Mutating a minibinder against Gp6

The site on Gp6 considered here asks a binder to handle two kinds of chemistry at once. Its helices carry small and branched nonpolar side chains, which favor being covered, among polar and charged groups, which need either water or a new partner. An 81-residue minibinder has to accommodate both on one surface.

Target sequence: MISAKFYVKGNQIVSYEFSGHALYDVIGQDIVCAAVSSLYVTITNELSHYICDEIDTDKVTLMMIDDKTDALTQALHNGCKAIQENYPDHVDVMLCQIKSS

Starting binder sequence: MKKSSKEYLKEIREAAEKLKEKLEKGDDEGVAEELGYIHALFIKLMRSAKSSSELRRYVRMLVNFLINVVARALEAEKKNN

Folding the sequences together gives this model.
């Protein structure tokens, strides 16, 4: 099972954290987890110039928010939700609202 | 060097056909290889976007592709049972 947690400030995703034993290991064995992992890796690579060099390697935090980050993070969240709706035993997606900025 | 978005889309479609064939055959290693290649093409496609509207469209195409891959893989497993 992959756990996908998204941290939201207002209407914008500012951080996300994916975890699970199958996250990097699954192409060819669990196609549902492979699809989630592929989406995560692809979108995170495209955000590489926005990602903080933080010590927390399990959590992706964006240094700035713009139309590109919104497009990519919303697609990541919505894609994982769509997969979860059909395969809830493989993916758990959470939104966490951040109010104290 | 740098290809147009139309060229990346053509390569993605061609690789997706190979992926379908490998899914039907149960070729798990071949599926993994084609997925990796298609992901690289989608990254290049997204980098070719000239507006946030194009970027949203290309990312939506990636999401739909992945959902279709899952559905096809599970359908192939049912036929093999």

All structures and binding outcomes described here are computed predictions, not measurements. Each round mutates the template, meaning the best design so far, and is compared with it. Mutations are always in the binder.

Round 1 makes A32→G/H39→A/L66→A. In the template, A32 touches target I27, H39 hydrogen-bonds to target S38, and L66 rests against target A35 and L39. The modelled interface deteriorates, and the template stays. The variant has no reliable placement on Gp6, so its contacts cannot be read. All three mutations remove side-chain atoms, and glycine tends to loosen a helix, but none can be blamed individually.

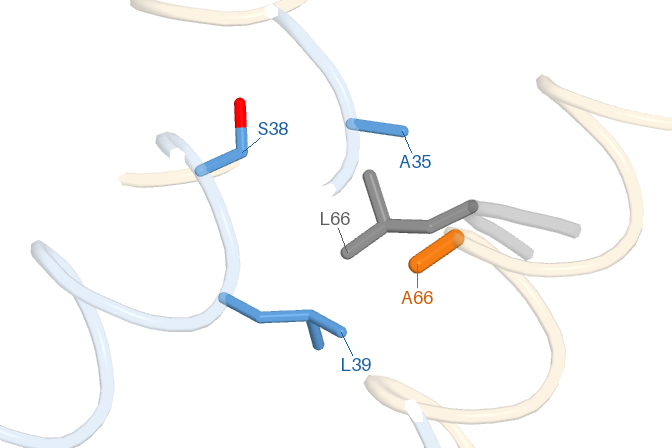
Binder L66→A beside target A35, S38 and L39, with the old side chain in gray, the new one in orange and target residues in blue. Throughout, dashed lines are the polar contacts of just the one model drawn; the description keeps to bonds found in a majority of the models.

Round 2 tries L55→F/R56→H/L74→I. Binder L55 lies against target K68, A71 and L72, R56 touches target A71 and hydrogen-bonds to target Q74, and L74 meets target Y87. This combination is expected to hurt badly and is dropped. No dependable pose emerges. Phenylalanine may be too bulky, or histidine too short to replace arginine, though the effects cannot be separated.

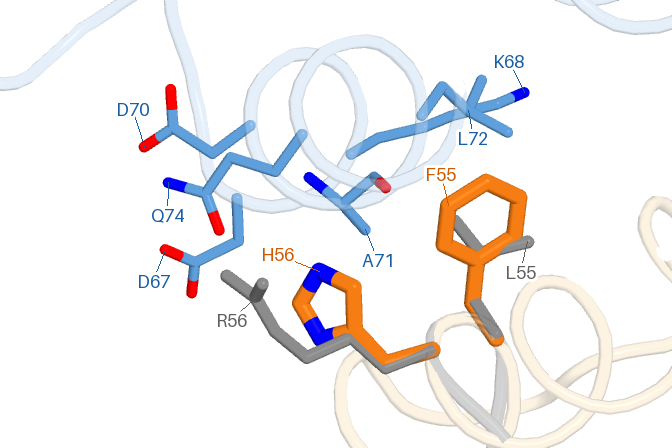
Binder L55→F/R56→H laid onto the template's pose, near target K68, A71, L72 and Q74.

Round 3 introduces H39→I/R47→W/V63→A. Besides the histidine bonded to target S38, this replaces an arginine that forms a salt bridge with target E46 and a valine touching target L39 and G79. The modelled interface deteriorates sharply, leaving the binder's position uncertain and the template unchanged. Giving up polar partners while trimming a nonpolar contact is a plausible cause.

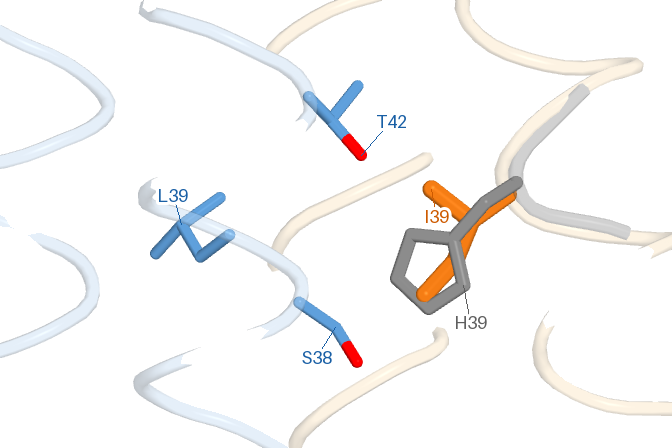
Binder H39→I laid onto the template's pose, with target S38, L39 and T42.

Round 4 changes only the histidine facing target S38, with H39→Y. The mutation is expected to hurt and is not kept. There is no trustworthy pose to inspect, but since tyrosine can also hydrogen-bond, its greater length may be the difficulty.

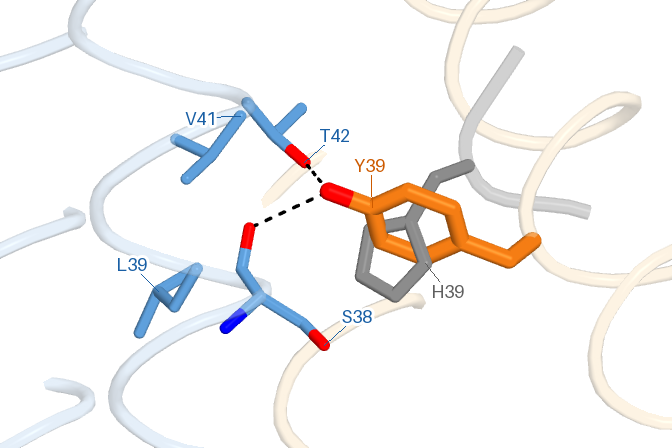
Binder H39→Y near target S38, L39, V41 and T42.

Round 5 tests D28→W, at a position in the binder's second helix that has no consistent target contact. The modelled interface deteriorates, so aspartate stays. The variant cannot be placed with confidence, and contacts offer no explanation. Adding a large hydrophobic group does not by itself create an interaction.

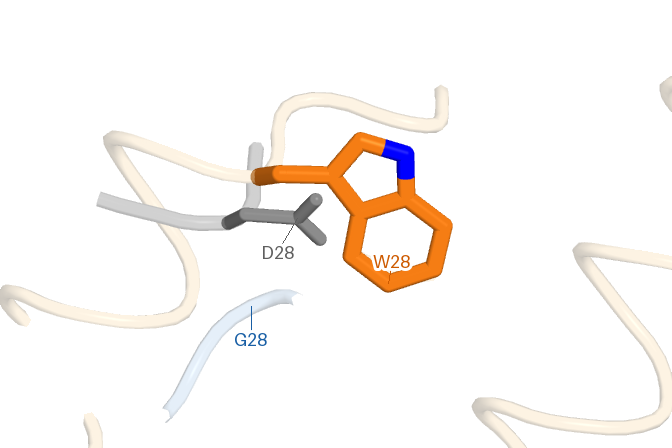
Binder D28→W near target G28.

Round 6 pairs I43→Y/R56→K. Binder I43 sits against target T42, while R56 reaches target A71 and Q74. The pair is expected to hurt and is set aside, with no clear binding geometry. Tyrosine may crowd the threonine, and lysine, despite keeping the charge, lacks arginine's broad hydrogen-bonding head. Either could be responsible.

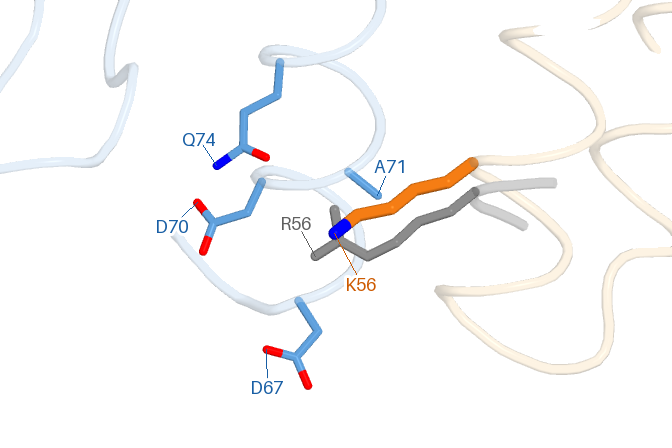
Binder R56→K with target D67, D70, A71 and Q74.

Round 7 makes G36→E/L74→K. Binder G36, in the second helix, has no regular partner, and L74, in the third, touches target Y87. The modelled interface improves, and this variant becomes the template.

The new E36 only grazes target I27, while K74 still lies against target Y87. Elsewhere, binder H39 gains a hydrogen bond to target T42 and binder L66 reaches target S38, although binder R56 loses its bond to target Q74. Replacing glycine may steady the helix, and lysine can offer a ring its hydrocarbon stem while leaving its charge in water. The credit cannot be divided.

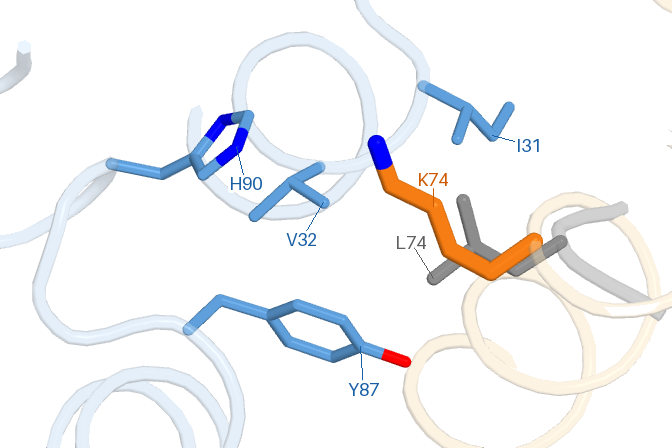
Binder L74→K with target I31, V32, Y87 and H90.

Round 8 applies R56→M/L66→M/V70→L along the third helix. R56 touches target A71, L66 covers target A35, S38 and L39, and V70 meets target I31, V32 and Y87. The modelled interface deteriorates greatly, and the variant, which has no settled pose, is discarded. Longer side chains at binder positions 66 and 70 may hold the helix away from the target.

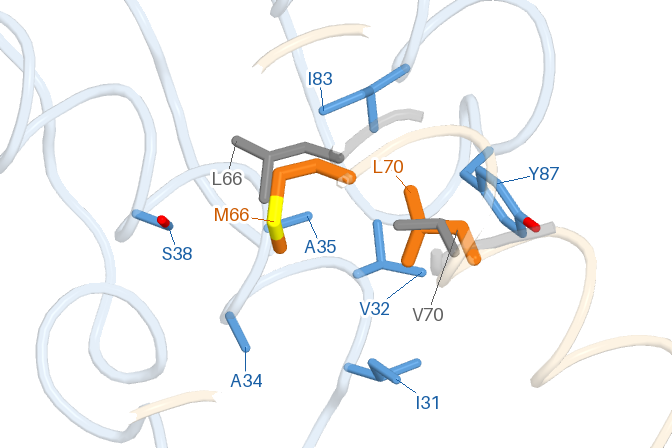
Binder V70→L/L66→M among target I31, V32, A35, S38 and Y87.

Round 9 brings M46→L/L62→F/L66→V. Binder M46 contacts target T42 and E46, L62 contacts target L39 and T42, and L66 spans target A35, S38 and L39. Together the mutations are expected to help, and all three enter the template.

Binder L46 stays against target E46, F62 keeps its predecessor's partners, and V66 holds target A35 and L39. Binder V59 now reaches target I43, and R56 regains its hydrogen bond to target Q74. A larger residue at 62 with a smaller one a helical turn away may follow the target's contour better, though only the set has been tested.

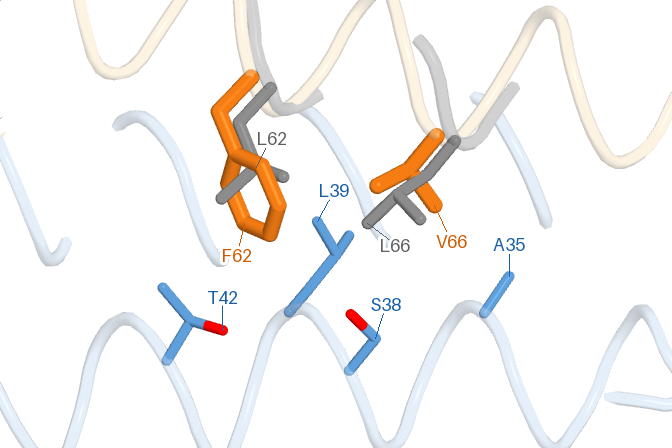
Binder L66→V/L62→F facing target A35, S38, L39 and T42.

Round 10 examines L46→F/V70→D. Binder L46 touches target E46, and V70 lies against target V32 and Y87. The pair is expected to hurt severely and is not adopted. The binder shifts, with F46 meeting target L39 and D70 touching target I31 and hydrogen-bonding to target Y87. Binder L55 and R56 lose contact with target K68 and A71, respectively. The new bond may not repay the cost of pulling a carboxylate out of water, and the larger ring may also contribute.

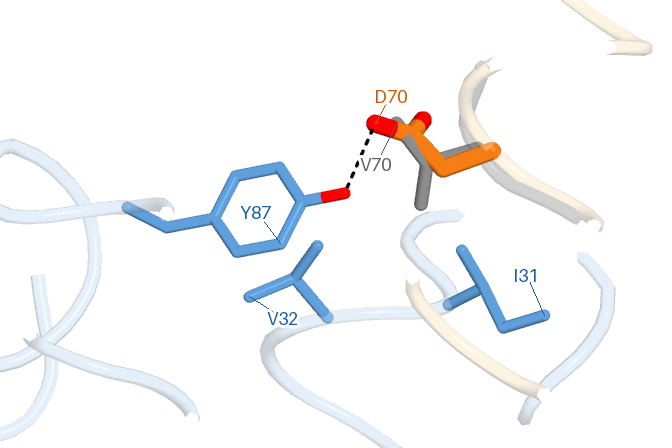
Binder V70→D near target I31, V32 and Y87, with the template laid onto the new pose.

Round 11 shortens the leucine next to target E46 with L46→A alone. The modelled interface deteriorates steeply, and leucine is retained. No reliable pose remains, which suggests that its bulk supports the interface, the binder's own fold, or both.

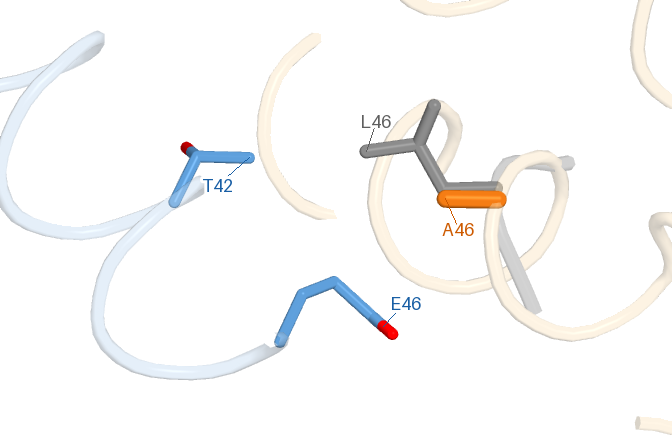
Binder L46→A beside target T42 and E46.

Round 12 combines V31→A/V59→M/I67→V. Binder V31 has no stable target contact, V59 sits among target I43, L72 and A75, and I67 brushes target G79, A82 and I83. These mutations are expected to hurt substantially, so the template stands. In a shifted pose, binder A31 still has no partner, M59 touches target I43, E46 and L72, and V67 meets target G79 and A82. Binder R56 loses its bond to target Q74. The longer methionine may displace the helix, though the other mutations could also weaken the fold.

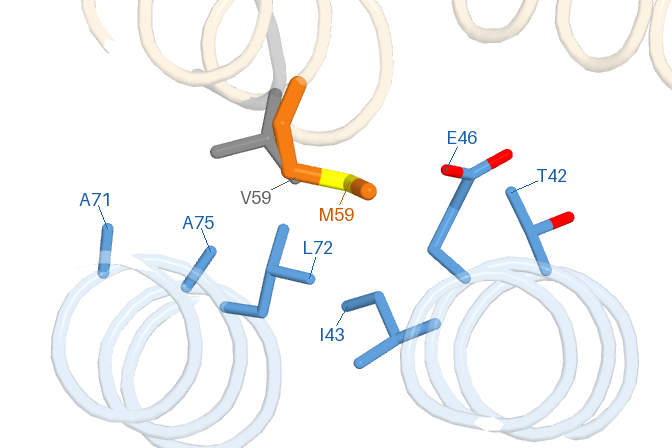
Binder V59→M among target I43, E46, L72 and A75.

Round 13 makes L55→A/V63→A/A71→S. Binder L55 rests on target K68, A71 and L72, V63 touches target A75, and the binder's own A71 just reaches target Y87. The modelled interface deteriorates markedly, no convincing placement is found, and the set is dropped. Loss of nonpolar bulk along the third helix is a likely reason.

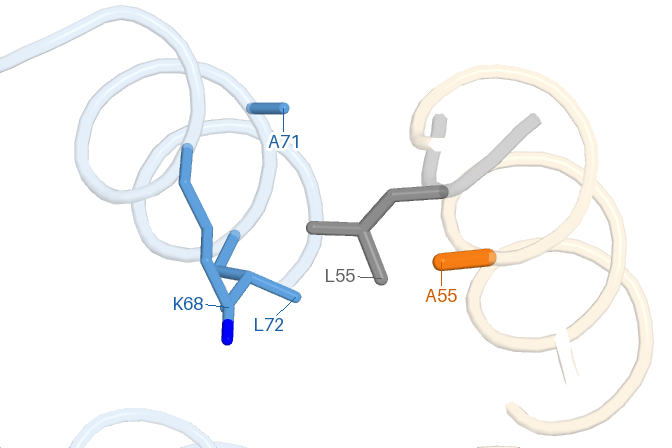
Binder L55→A with target K68, A71 and L72.

Round 14 tries R47→N/V66→L/A71→E. Binder R47 forms the salt bridge with target E46, V66 touches target A35 and L39, and binder A71 skims target Y87. The combination is expected to hurt and is left behind. N47 hardly reaches target E46, L66 trades target A35 for S38, and E71 finds no lasting partner. The lost charge pair and the altered fit at 66 are both possible causes.

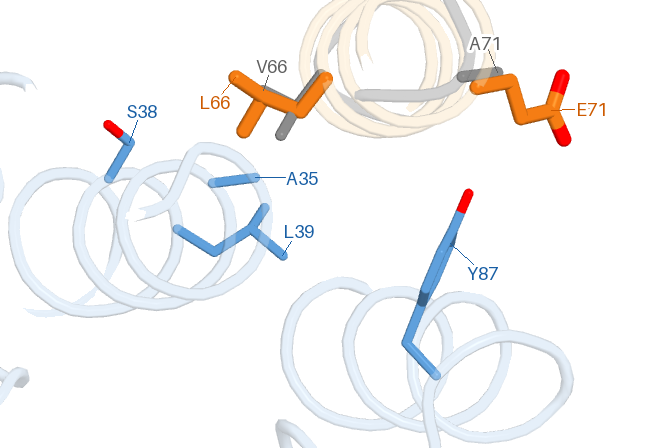
Binder V66→L/A71→E with target A35, S38, L39 and Y87.

Round 15 tests F62→A, removing the ring that lies against target L39 and T42. A large deterioration of the modelled interface follows, and phenylalanine stays. The variant lacks a well-defined pose. Since leucine also makes these contacts, the result argues for hydrophobic volume here without proving that a ring is required.

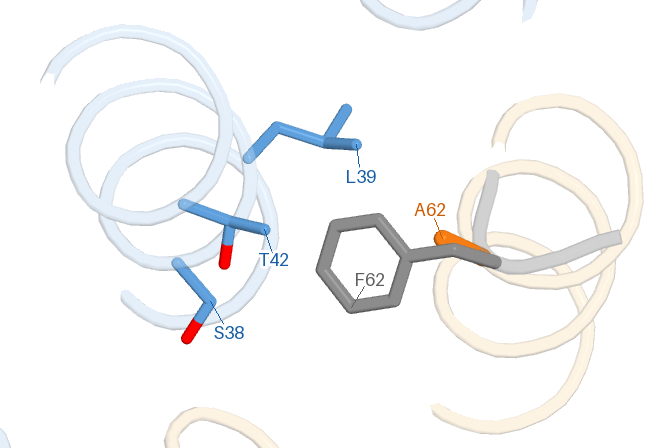
Binder F62→A opposite target S38, L39 and T42.

Round 16 enlarges the valine facing target A35 and L39 with V66→F. This is expected to hurt greatly, and valine remains. The ring keeps those partners and adds target S38, and binder V70 gains a backbone hydrogen bond to target Y87. Farther along the helix, however, binder V59 leaves target I43 and R56 loses its bond to target Q74. The ring may act as a wedge, making local contacts at the expense of the overall fit.

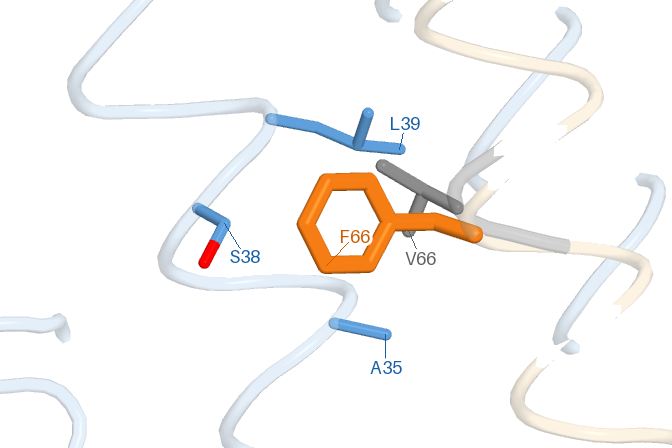
Binder V66→F opposite target A35, S38 and L39.

Round 17 introduces E29→R/H39→A/S52→E. Binder E29 has no persistent target contact, H39 hydrogen-bonds to target T42, and S52 touches target D67. The modelled interface improves, giving a new template.

The binder shifts, bringing A39 against target S38, D28 and V31 against target I31, and L35 against target A34. Binder R29 stays without a partner. There are apparent costs too: E52 sits near the like charge of target D67, R47 loses its salt bridge, and L55 leaves target L72. A smaller residue at 39 may let the second helix settle closer, but the same mutation is part of the rejected set in round 1, so any benefit may depend on its companions.

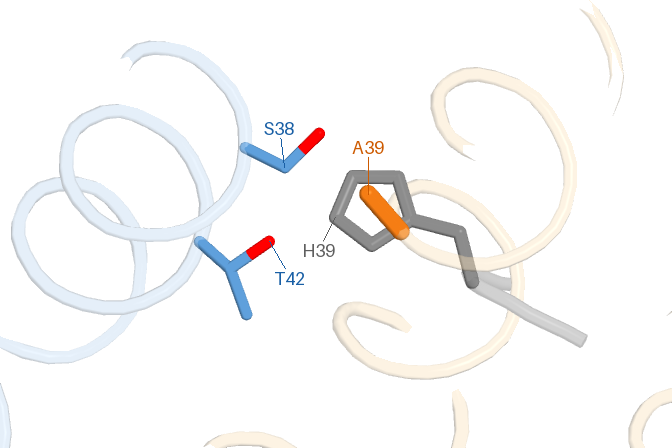
Binder H39→A beside target S38 and T42.

Round 18 makes D28→R, where the aspartate now touches target I31. The mutation is expected to help and is carried forward. Arginine has the same partner, so contacts alone do not explain the gain. Its long stem may suit isoleucine better, and its charge may complement nearby target D30, although no salt bridge is seen. The tryptophan of round 5 lacks that charge and belongs to a different template.

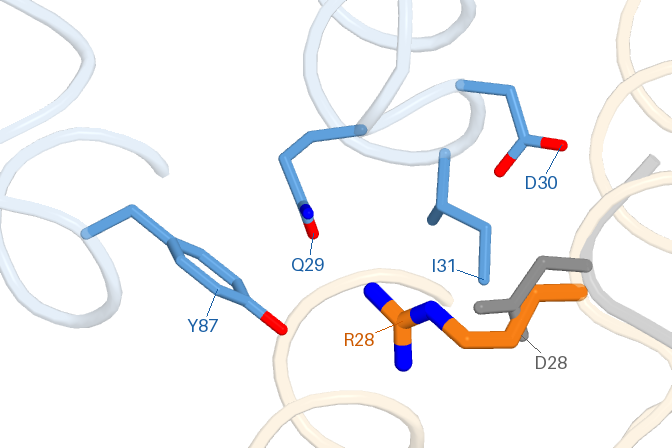
Binder D28→R with target Q29, D30, I31 and Y87.

Round 19 tests F65→L, at a third-helix position with no sustained target contact. The modelled interface is essentially unchanged in quality, and the template is kept. Leucine has no partner either, although binder V70 picks up target N86. This position probably contributes little directly to the interface.

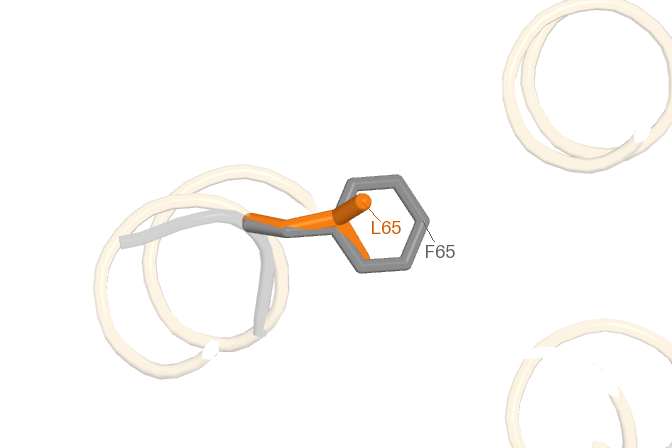
Binder F65→L, with no target residue close enough to be drawn.

The best design overall is the template from round 18, whose modelled interface is greatly improved over the start. It carries D28→R/E29→R/G36→E/H39→A/M46→L/S52→E/L62→F/L66→V/L74→K.

Final binder sequence: MKKSSKEYLKEIREAAEKLKEKLEKGDRRGVAEELEYIAALFIKLLRSAKSESELRRYVRMFVNFVINVVARAKEAEKKNN

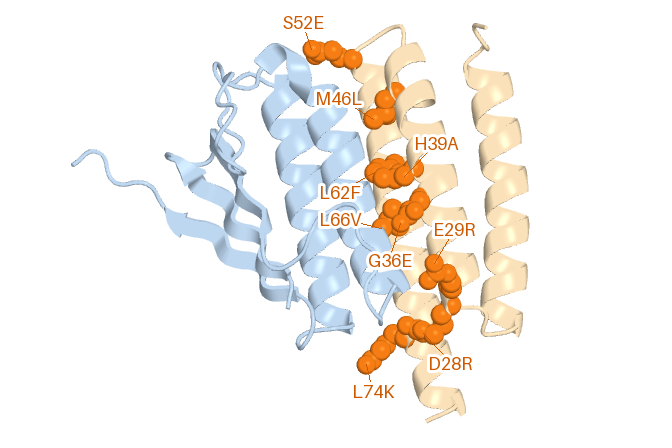
The whole final complex, with Gp6 in pale blue, the binder in pale orange and side chains that differ from the start as orange spheres.

Against Gp6, the predictions favor two helices presenting a nonpolar face of closely matched size. Single mutations give the firmest evidence. Binder position 62 needs hydrophobic bulk, such as phenylalanine, against target L39 and T42. Position 46 favors leucine over alanine, and position 66 favors compact valine over phenylalanine beside target A35 and L39. Combined mutations suggest, less directly, keeping binder I43, L55, V59, V63 and V70, with a small residue at 39 opposite target S38.

Around that face, the predictions favor long side chains with polar tips. Arginine is preferred to aspartate at binder position 28, beside target I31. In the final model, binder K74 and E77 meet target Y87, while binder R47 and R56 hydrogen-bond to target N45 and the backbone of target D67, respectively. The predictions argue against tryptophan at binder position 28, tyrosine at 39, trimming the main hydrophobic residues to alanine and, more tentatively, placing a charge at 70. An added contact is not expected to help if it disturbs how the rest of the helix sits.